# A nanobody against ribosomal protein bS20

The target was small ribosomal subunit protein bS20 from Nitrospirota, possibly a single domain of it.

Target sequence: MVTKRTTVKKRSRSVLKRIRQNEKRRLRNQAWRTRIKTVVKKVEELIVKNDKESVKTALNEAIKVINRAASKGIIHKNAASRKISKLMRKLATVN

Starting nanobody, numbered sequentially along the chain: QVQLVESGGGPVEAGGSLRLSCAASGRPSSIAVAAWFRQAPGKEREFLSVLKGSGGSTSIADSVKGRFTMSRDPAKITVYLQMNGLKPEDTAVYYCAAQVSYRVGGSTRTTGYMDWGQGTQVTVSS

The predicted pose of the binder on its target:
Amino acid sequence: MVTKRTTVKKRSRSVLKRIRQNEKRRLRNQAWRTRIKTVVKKVEELIVKNDKESVKTALNEAIKVINRAASKGIIHKNAASRKISKLMRKLATVN
Amino acid sequence: QVQLVESGGGPVEAGGSLRLSCAASGRPSSIAVAAWFRQAPGKEREFLSVLKGSGGSTSIADSVKGRFTMSRDPAKITVYLQMNGLKPEDTAVYYCAAQVSYRVGGSTRTTGYMDWGQGTQVTVSS
Repeated sequence: MVTKRTTVKKRSRSVLKRIRQNEKRRLRNQAWRTRIKTVVKKVEELIVKNDKESVKTALNEAIKVINRAASKGIIHKNAASRKISKLMRKLATVN
Repeated sequence: QVQLVESGGGPVEAGGSLRLSCAASGRPSSIAVAAWFRQAPGKEREFLSVLKGSGGSTSIADSVKGRFTMSRDPAKITVYLQMNGLKPEDTAVYYCAAQVSYRVGGSTRTTGYMDWGQGTQVTVSS
């Protein structure tokens, strides 16, 4: 189909805009997921160290980040609930 | 310095009900996230439930699902654990852990968690 190759339709401006917006959203969502992993890992490491005061501070930040990510639609509210529950279960071991 | 005070425990017969309360000392403005734990004699501390976020979503341990319900005061200053169908194996000291917020000089400060105080004793007789 030579005419299709020489006349291959350029993507419309609306299609190109949608592609750019999708990529921007993907990068933002990935950054949020990375931030969640980072704050959760910090809490878990401090729990293992039994550093009660540092756990308090790290947990406050982790819950804040997880809840904010849920409100922005980065993760589902049920996933946020399960993440917080998992962290709270681990607190039982901190004296 | 925030302390959490659990109350509402006591002796109860099997099949009975109790409602535990958890309140922060001082002058908190709200309780943002709260959790209940228990520790039976000779056992490790067990997670029971967590209430998270302003939406009041809860998660509850399978061991007590269907029998225990967590809630909070509409003003979000006190959280509760409603315990129904109590069994002798529910005998334990019950603890609350919570993140509390309060206002200081127009700012909101958040603190708390894992100040394992005395707890409240629940004793279920057969």

All structures here were computer models, and the effects on binding were predicted from their interfaces rather than measured.

## The CDR loops and the target's helices

The first step changed Y to F at position 113 and D to W at position 115, and scored below the starting design. In CDR3, Y113 had rested against target L59 and I63, while D115 had formed salt bridges with target K52 and K56, though close to the like-charged target E53. The variant could not be placed reliably. Losing the salt bridges may have hurt, but the substitutions were not separated.

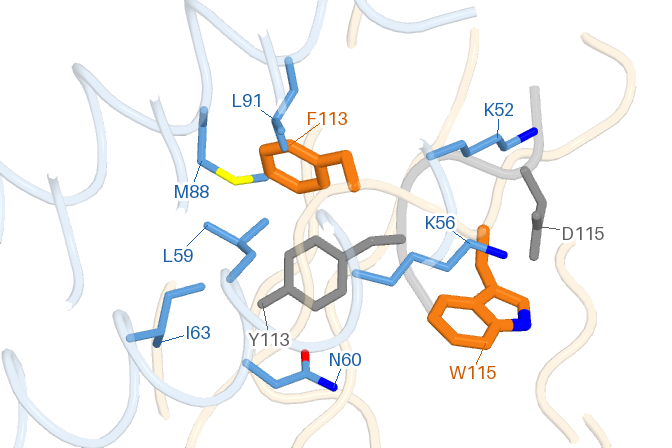
Y to F at 113 and D to W at 115, overlaid on the parent's pose near target K52, K56, L59 and I63, with old side chains gray, new ones orange and target residues blue. Dashes in these pictures mark polar contacts in a single prediction; the text goes by what most predictions agree on, which may be fewer bonds.

Step 2, G to L at position 53 with T to I at position 58, was computed to be unfavorable. Neither CDR2 residue had touched the target consistently, and the variant had no dependable binding mode, so the contacts offered no explanation.

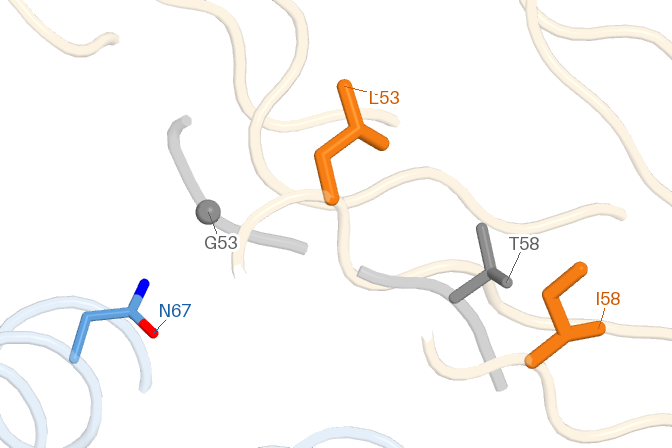
G to L at 53 and T to I at 58, with target N67.

Step 3 paired V to W at position 33 with Y to F at position 113, for a predicted gain. In CDR1, V33 had contacted target I63, whereas the larger tryptophan reached target S81, I84 and M88. F113 kept target L59 and traded I63 for M88 and L91. Together the rings plausibly covered more of this largely hydrophobic surface, although binder K52 left target S81 and I84 and framework R45 lost its hydrogen bond to the target A92 backbone. This variant became the parent.

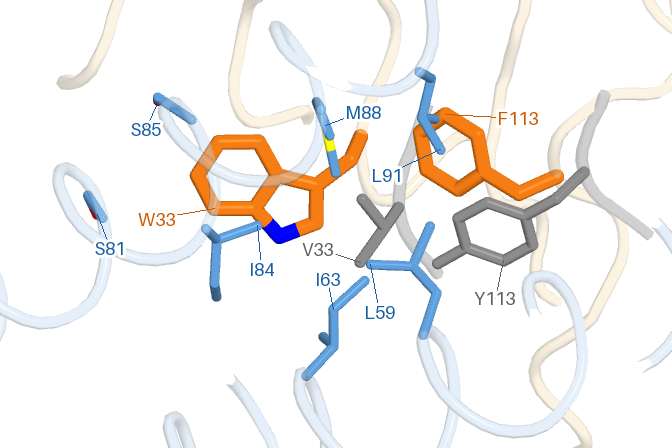
V to W at 33 and Y to F at 113, facing target L59, I84, M88 and L91.

In step 4, W to V at position 33 and M to L at position 114 made predicted affinity fall steeply. Besides the tryptophan, this removed a CDR3 methionine that had lain against target K52, V55, L91 and V94, its backbone hydrogen-bonded to that lysine. No trustworthy complex emerged, and either substitution could have been responsible.

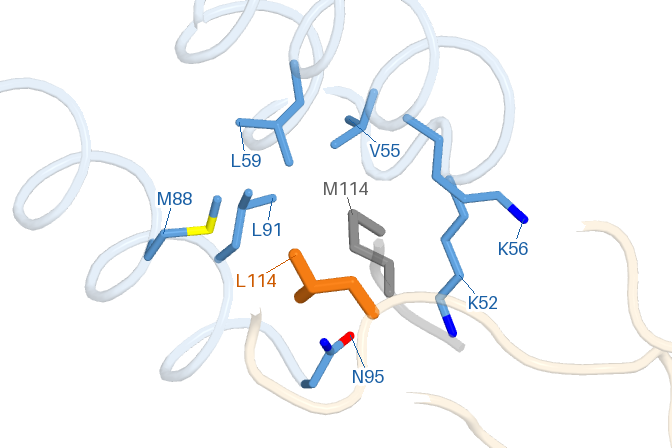
M to L at 114, beside target K52, V55, K56 and L91.

## CDR3 and its neighbors along target K56 to I63

Step 5, T to V at position 111, was predicted to be beneficial. T111 in CDR3 had only grazed target N60, and the valine made no persistent contact, so the effect was probably indirect. The nanobody shifted: W33 left target S81 and I84 and gained L59, framework F47 picked up target S85, and R45 recovered its bond to target A92, while framework F37 lost target L91. V111 was carried forward.

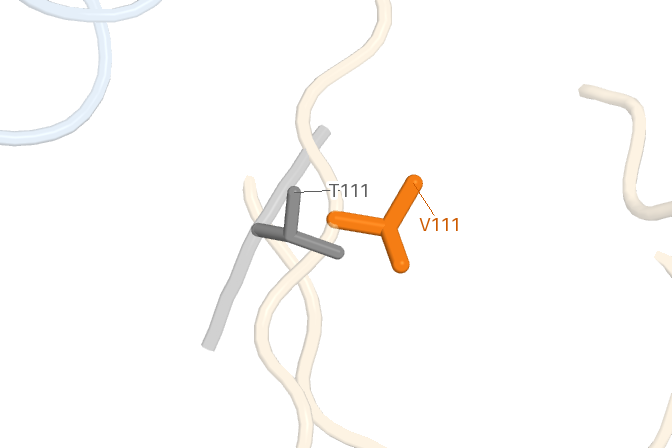
T to V at 111, with the old binder overlaid on the new pose and no target residue near enough to draw.

Step 6 combined A to K at position 35, G to E at position 112 and F to W at position 113, and scored far below the parent. A35 in CDR1 had brushed target M88, F113 had brushed target K56, and the G112 backbone had hydrogen-bonded to that same lysine. The variant's placement was uncertain. Every side chain had grown, so crowding was one possibility, as was the cost of a charge beside methionine.

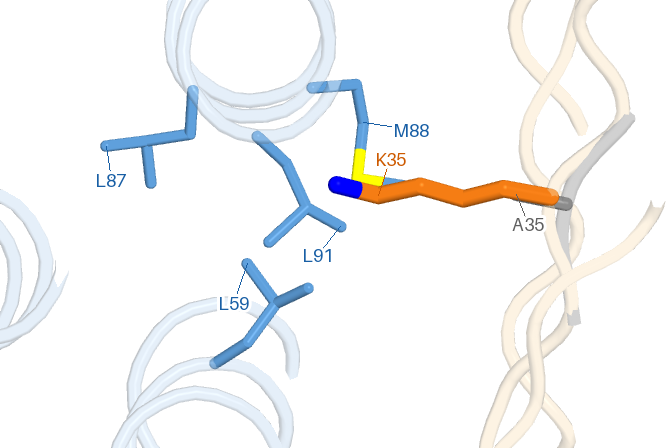
A to K at 35, overlaid on the parent's pose near target L59, M88 and L91.

Step 7 brought V to I at position 50, S to R at position 59 and F to Y at position 113, with a large predicted loss. In CDR2, I50 touched target M88 as the valine had, but R59 merely leaned on target S81, where the serine had made a hydrogen bond. Y113 found no stable partner, and in the shifted pose G112 lost its bond to target K56. The missing hydrogen bonds may have contributed.

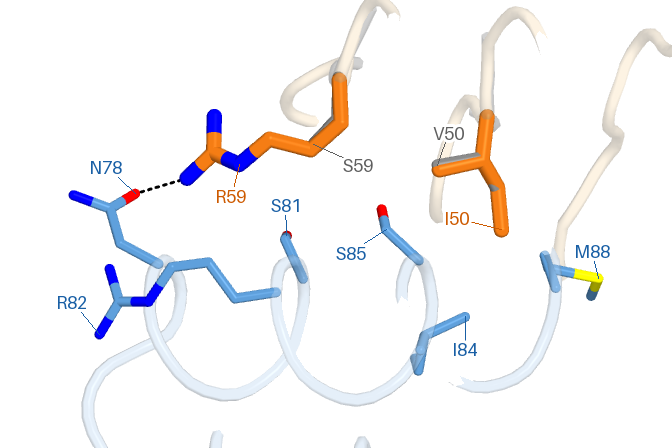
V to I at 50 and S to R at 59, with the old binder overlaid on the new pose near target S81, R82 and M88.

W to N at position 33, alone in step 8, was predicted to be strongly deleterious. The tryptophan had spanned target K56, L59, N60, I63 and M88 and hydrogen-bonded to the K56 backbone. With asparagine, no convincing binding mode was found. This parent seemed to depend on the broad indole ring, which a small amide could not replace.

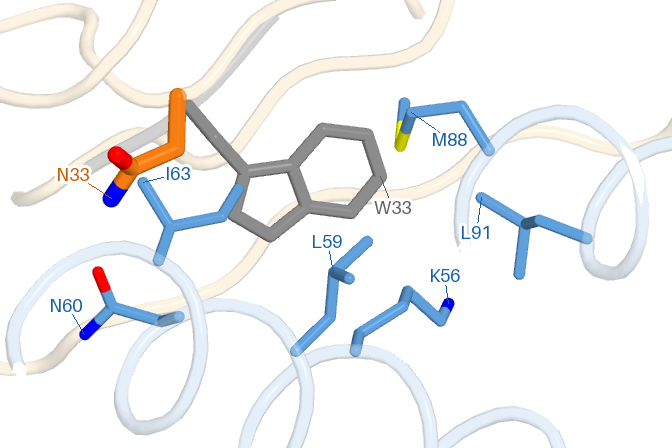
W to N at 33, overlaid on the parent's pose near target K56, L59, I63 and M88.

## Around target S81 and M88

Predicted affinity fell in step 9, with A to S at position 35. Both side chains only skimmed target M88, and binder S57 even gained a hydrogen bond to target S81, so the contacts did not account for the loss. A hydroxyl may simply have been a poorer neighbor for methionine than a methyl group.

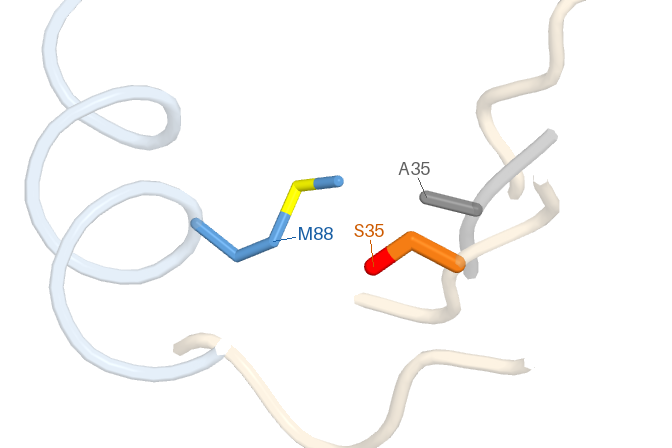
A to S at 35, next to target M88.

Step 10 introduced S to K at position 59 and G to R at position 112, and was computed to be highly unfavorable. S59 had hydrogen-bonded to target S81, and the G112 backbone to target K56. The variant could not be positioned with any certainty. Long cationic side chains might have suited this lysine- and arginine-rich target poorly, through either bulk or charge.

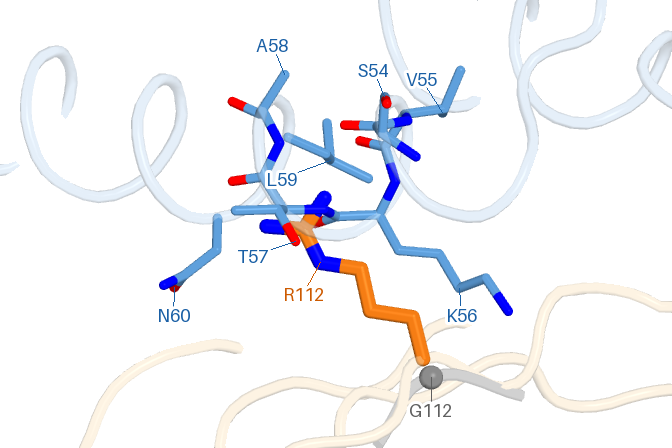
G to R at 112, overlaid on the parent's pose near target K56, T57 and N60.

Step 11, W to V at position 33 with Q to E at position 99, scored below the parent. The nanobody moved, leaving V33 on target M88 and R89 in place of the tryptophan's broad footprint. Q99 in CDR3 had touched target K56, whereas E99 met target S85 and formed a salt bridge with R89. F113 gained target M88, but M114 lost target K56 and L91. The new ion pair apparently did not make up for the lost packing.

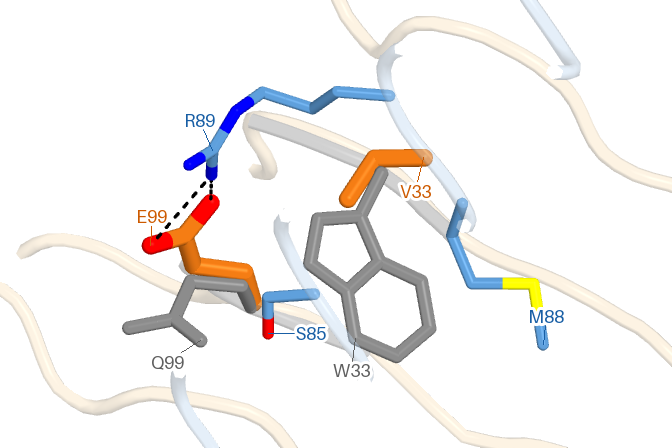
W to V at 33 and Q to E at 99, with the old binder overlaid on the new pose near target S85, M88 and R89.

In step 12, V to I at position 50, S to Q at position 59 and G to P at position 112 gave a predicted loss. I50 added target I84 to its contact with M88, but Q59 touched target S81 without the serine's hydrogen bond. P112, which has no backbone NH, made only glancing contact with target K56 and N60, and the glycine's bond was gone. The pose also shifted, and R45 lost its bond to target A92. As in step 7, lost hydrogen bonds were a plausible cause.

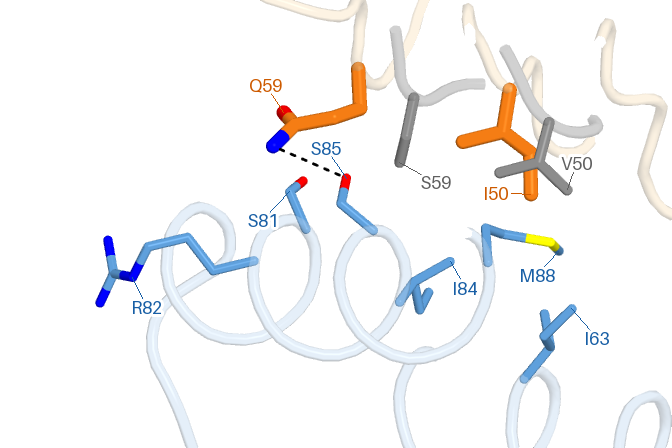
V to I at 50 and S to Q at 59, near target S81, I84 and M88.

## The CDR2 tip and the base of CDR3

Step 13 changed K to I at position 52, G to F at position 55 and M to L at position 114, and predicted affinity rose. Binder K52 had touched target N67 and I84; isoleucine kept I84 and removed a charge beside that hydrophobic residue. G55 had had no regular partner, but the phenylalanine reached target N67, A70 and K77. L114 retained target K56 and L91 while giving up K52 and V94, and G112 lost its bond to target K56. The added aromatic contact was an attractive explanation, though no substitution was isolated. All three passed into the new parent.

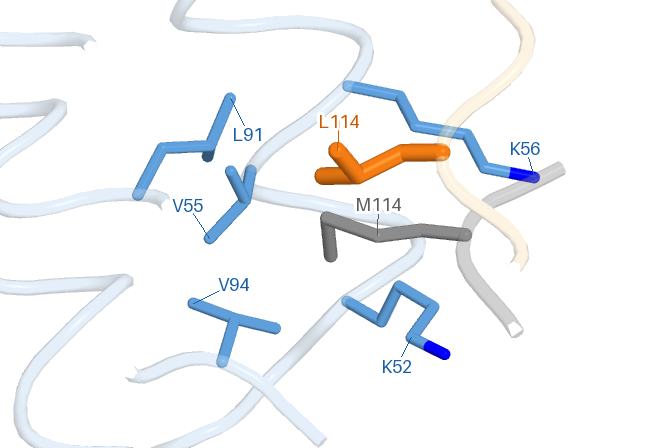
M to L at 114, among target K52, K56, L91 and V94.

Step 14, T to V at position 110 with L to I at position 114, was predicted to be neutral. V110 in CDR3 grazed target N60 just as the threonine had, and I114 added target K52 and V55 to the leucine's contacts. These similarly sized replacements seemed to be tolerated, but the parent was kept.

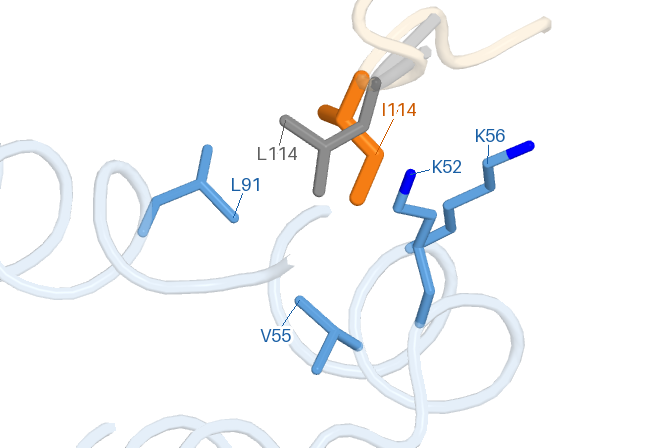
L to I at 114, beside target K52, V55, K56 and L91.

With S to E at position 54 and S to Y at position 57, step 15 scored about level with the parent, which stayed in place. E54 lost the serine's faint contact with target N67, while Y57 sat more fully against target S81. These CDR2 positions may have been permissive, or their effects may have canceled.

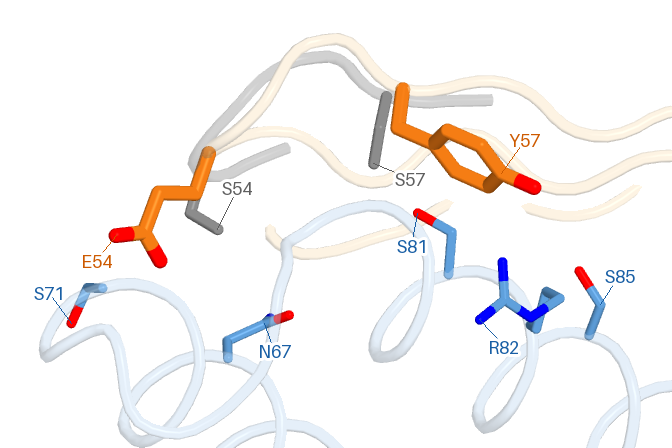
S to E at 54 and S to Y at 57, near target N67 and S81.

## The side facing target N60 and I63

Step 16, W to Q at position 33 with F to Q at position 55, produced a large predicted loss. W33 had covered target L59, I63 and M88, but its replacement only skimmed I63 and N67, and Q55 kept none of the phenylalanine's contacts. S59 also lost a hydrogen bond, which in this parent went to target S85. F113 gained target L59 and M88, and the L114 backbone bonded to target K52, but these apparently could not offset removing both rings.

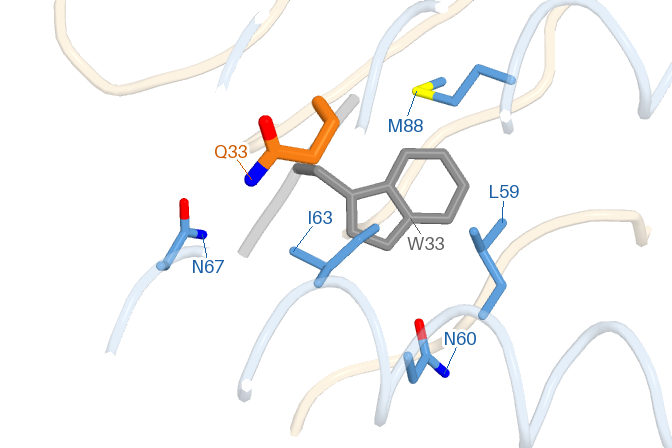
W to Q at 33, facing target L59, I63, N67 and M88.

Q to N at position 99, in step 17, left predicted affinity essentially unchanged. Both amides rested on target N60, suggesting that the shorter side chain reached well enough. The parent retained Q99.

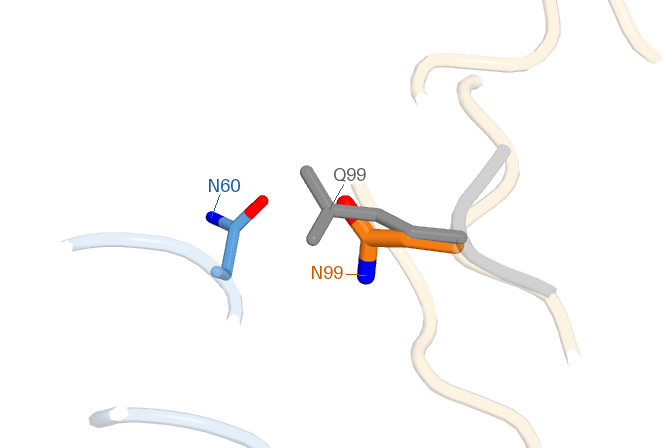
Q to N at 99, next to target N60.

Step 18 combined W to N at position 33 with G to A at position 112, and was computed to be favorable. N33 kept only target M88 from the tryptophan's footprint, while A112 packed against target K56, which the glycine had scarcely touched. F37 gained target L91, F55 gained target A80 and R45 hydrogen-bonded to target N95, although F37 and F47 left target M88 and S59 lost its bond to target S85. The same asparagine had been strongly deleterious in the step 8 prediction. Perhaps A112, or the substitutions from step 13, had made the tryptophan dispensable. Both substitutions were kept.

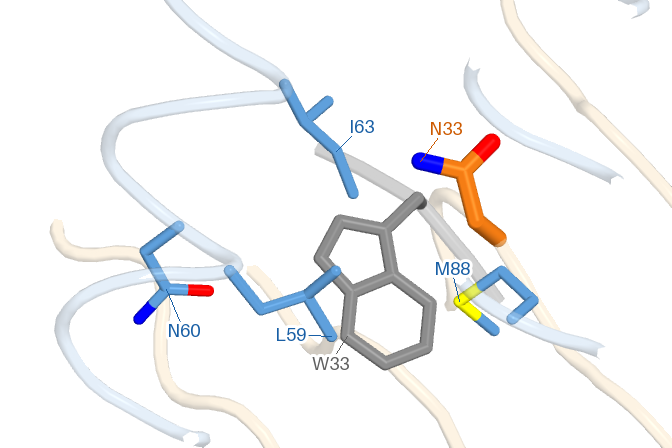
W to N at 33, near target L59, N60, I63 and M88.

## What the predictions favor

The step 18 design was the best overall, scoring far above the start with a confidently modelled interface. It differed from the start by N33, I52, F55, V111, A112, F113 and L114.

Final nanobody: QVQLVESGGGPVEAGGSLRLSCAASGRPSSIANAAWFRQAPGKEREFLSVLIGSFGSTSIADSVKGRFTMSRDPAKITVYLQMNGLKPEDTAVYYCAAQVSYRVGGSTRTVAFLDWGQGTQVTVSS

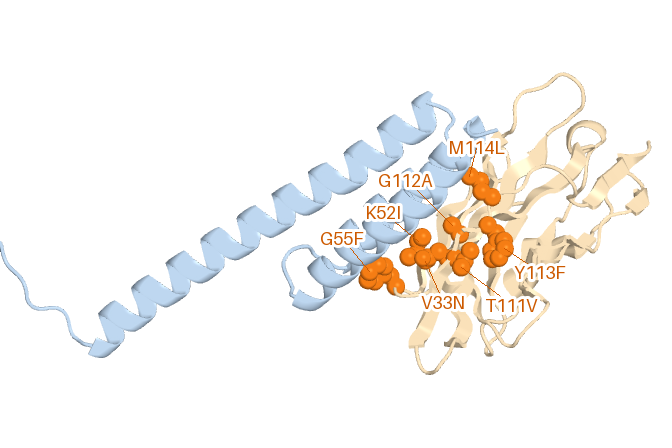
The final complex, with the target pale blue, the binder pale orange and the side chains that differ from the start as orange spheres.

The predictions favored mostly nonpolar coverage of target I84, M88, L91 and A92, supplied by binder A35, F37, V50 and I52, with F47 against target R89. They also favored a design with an aromatic ring at binder position 55, lying across target A70, K77, A80 and S81. Near target K56, they favored a small residue at 112 and an aliphatic one at 114, with valine over threonine at 111 despite its lack of direct contact.

Polar contacts edged this surface. Framework R45 and W116, never varied, hydrogen-bonded to the backbone near the target's C terminus. Binder S57 bonded to target S81, Q99 and the T110 backbone to target N60, and the L114 backbone to target K52.

The predictions disfavored serine at binder position 35. They also went against variants with lysine at 35, long side chains at 59, glutamate, arginine or proline at 112, or tryptophan in place of D115, although these were only tested in combination. Position 33 depended on its surroundings: the predictions favored keeping its tryptophan until the parent carried I52, F55 and L114, and even then favored a smaller residue only when asparagine came together with A112.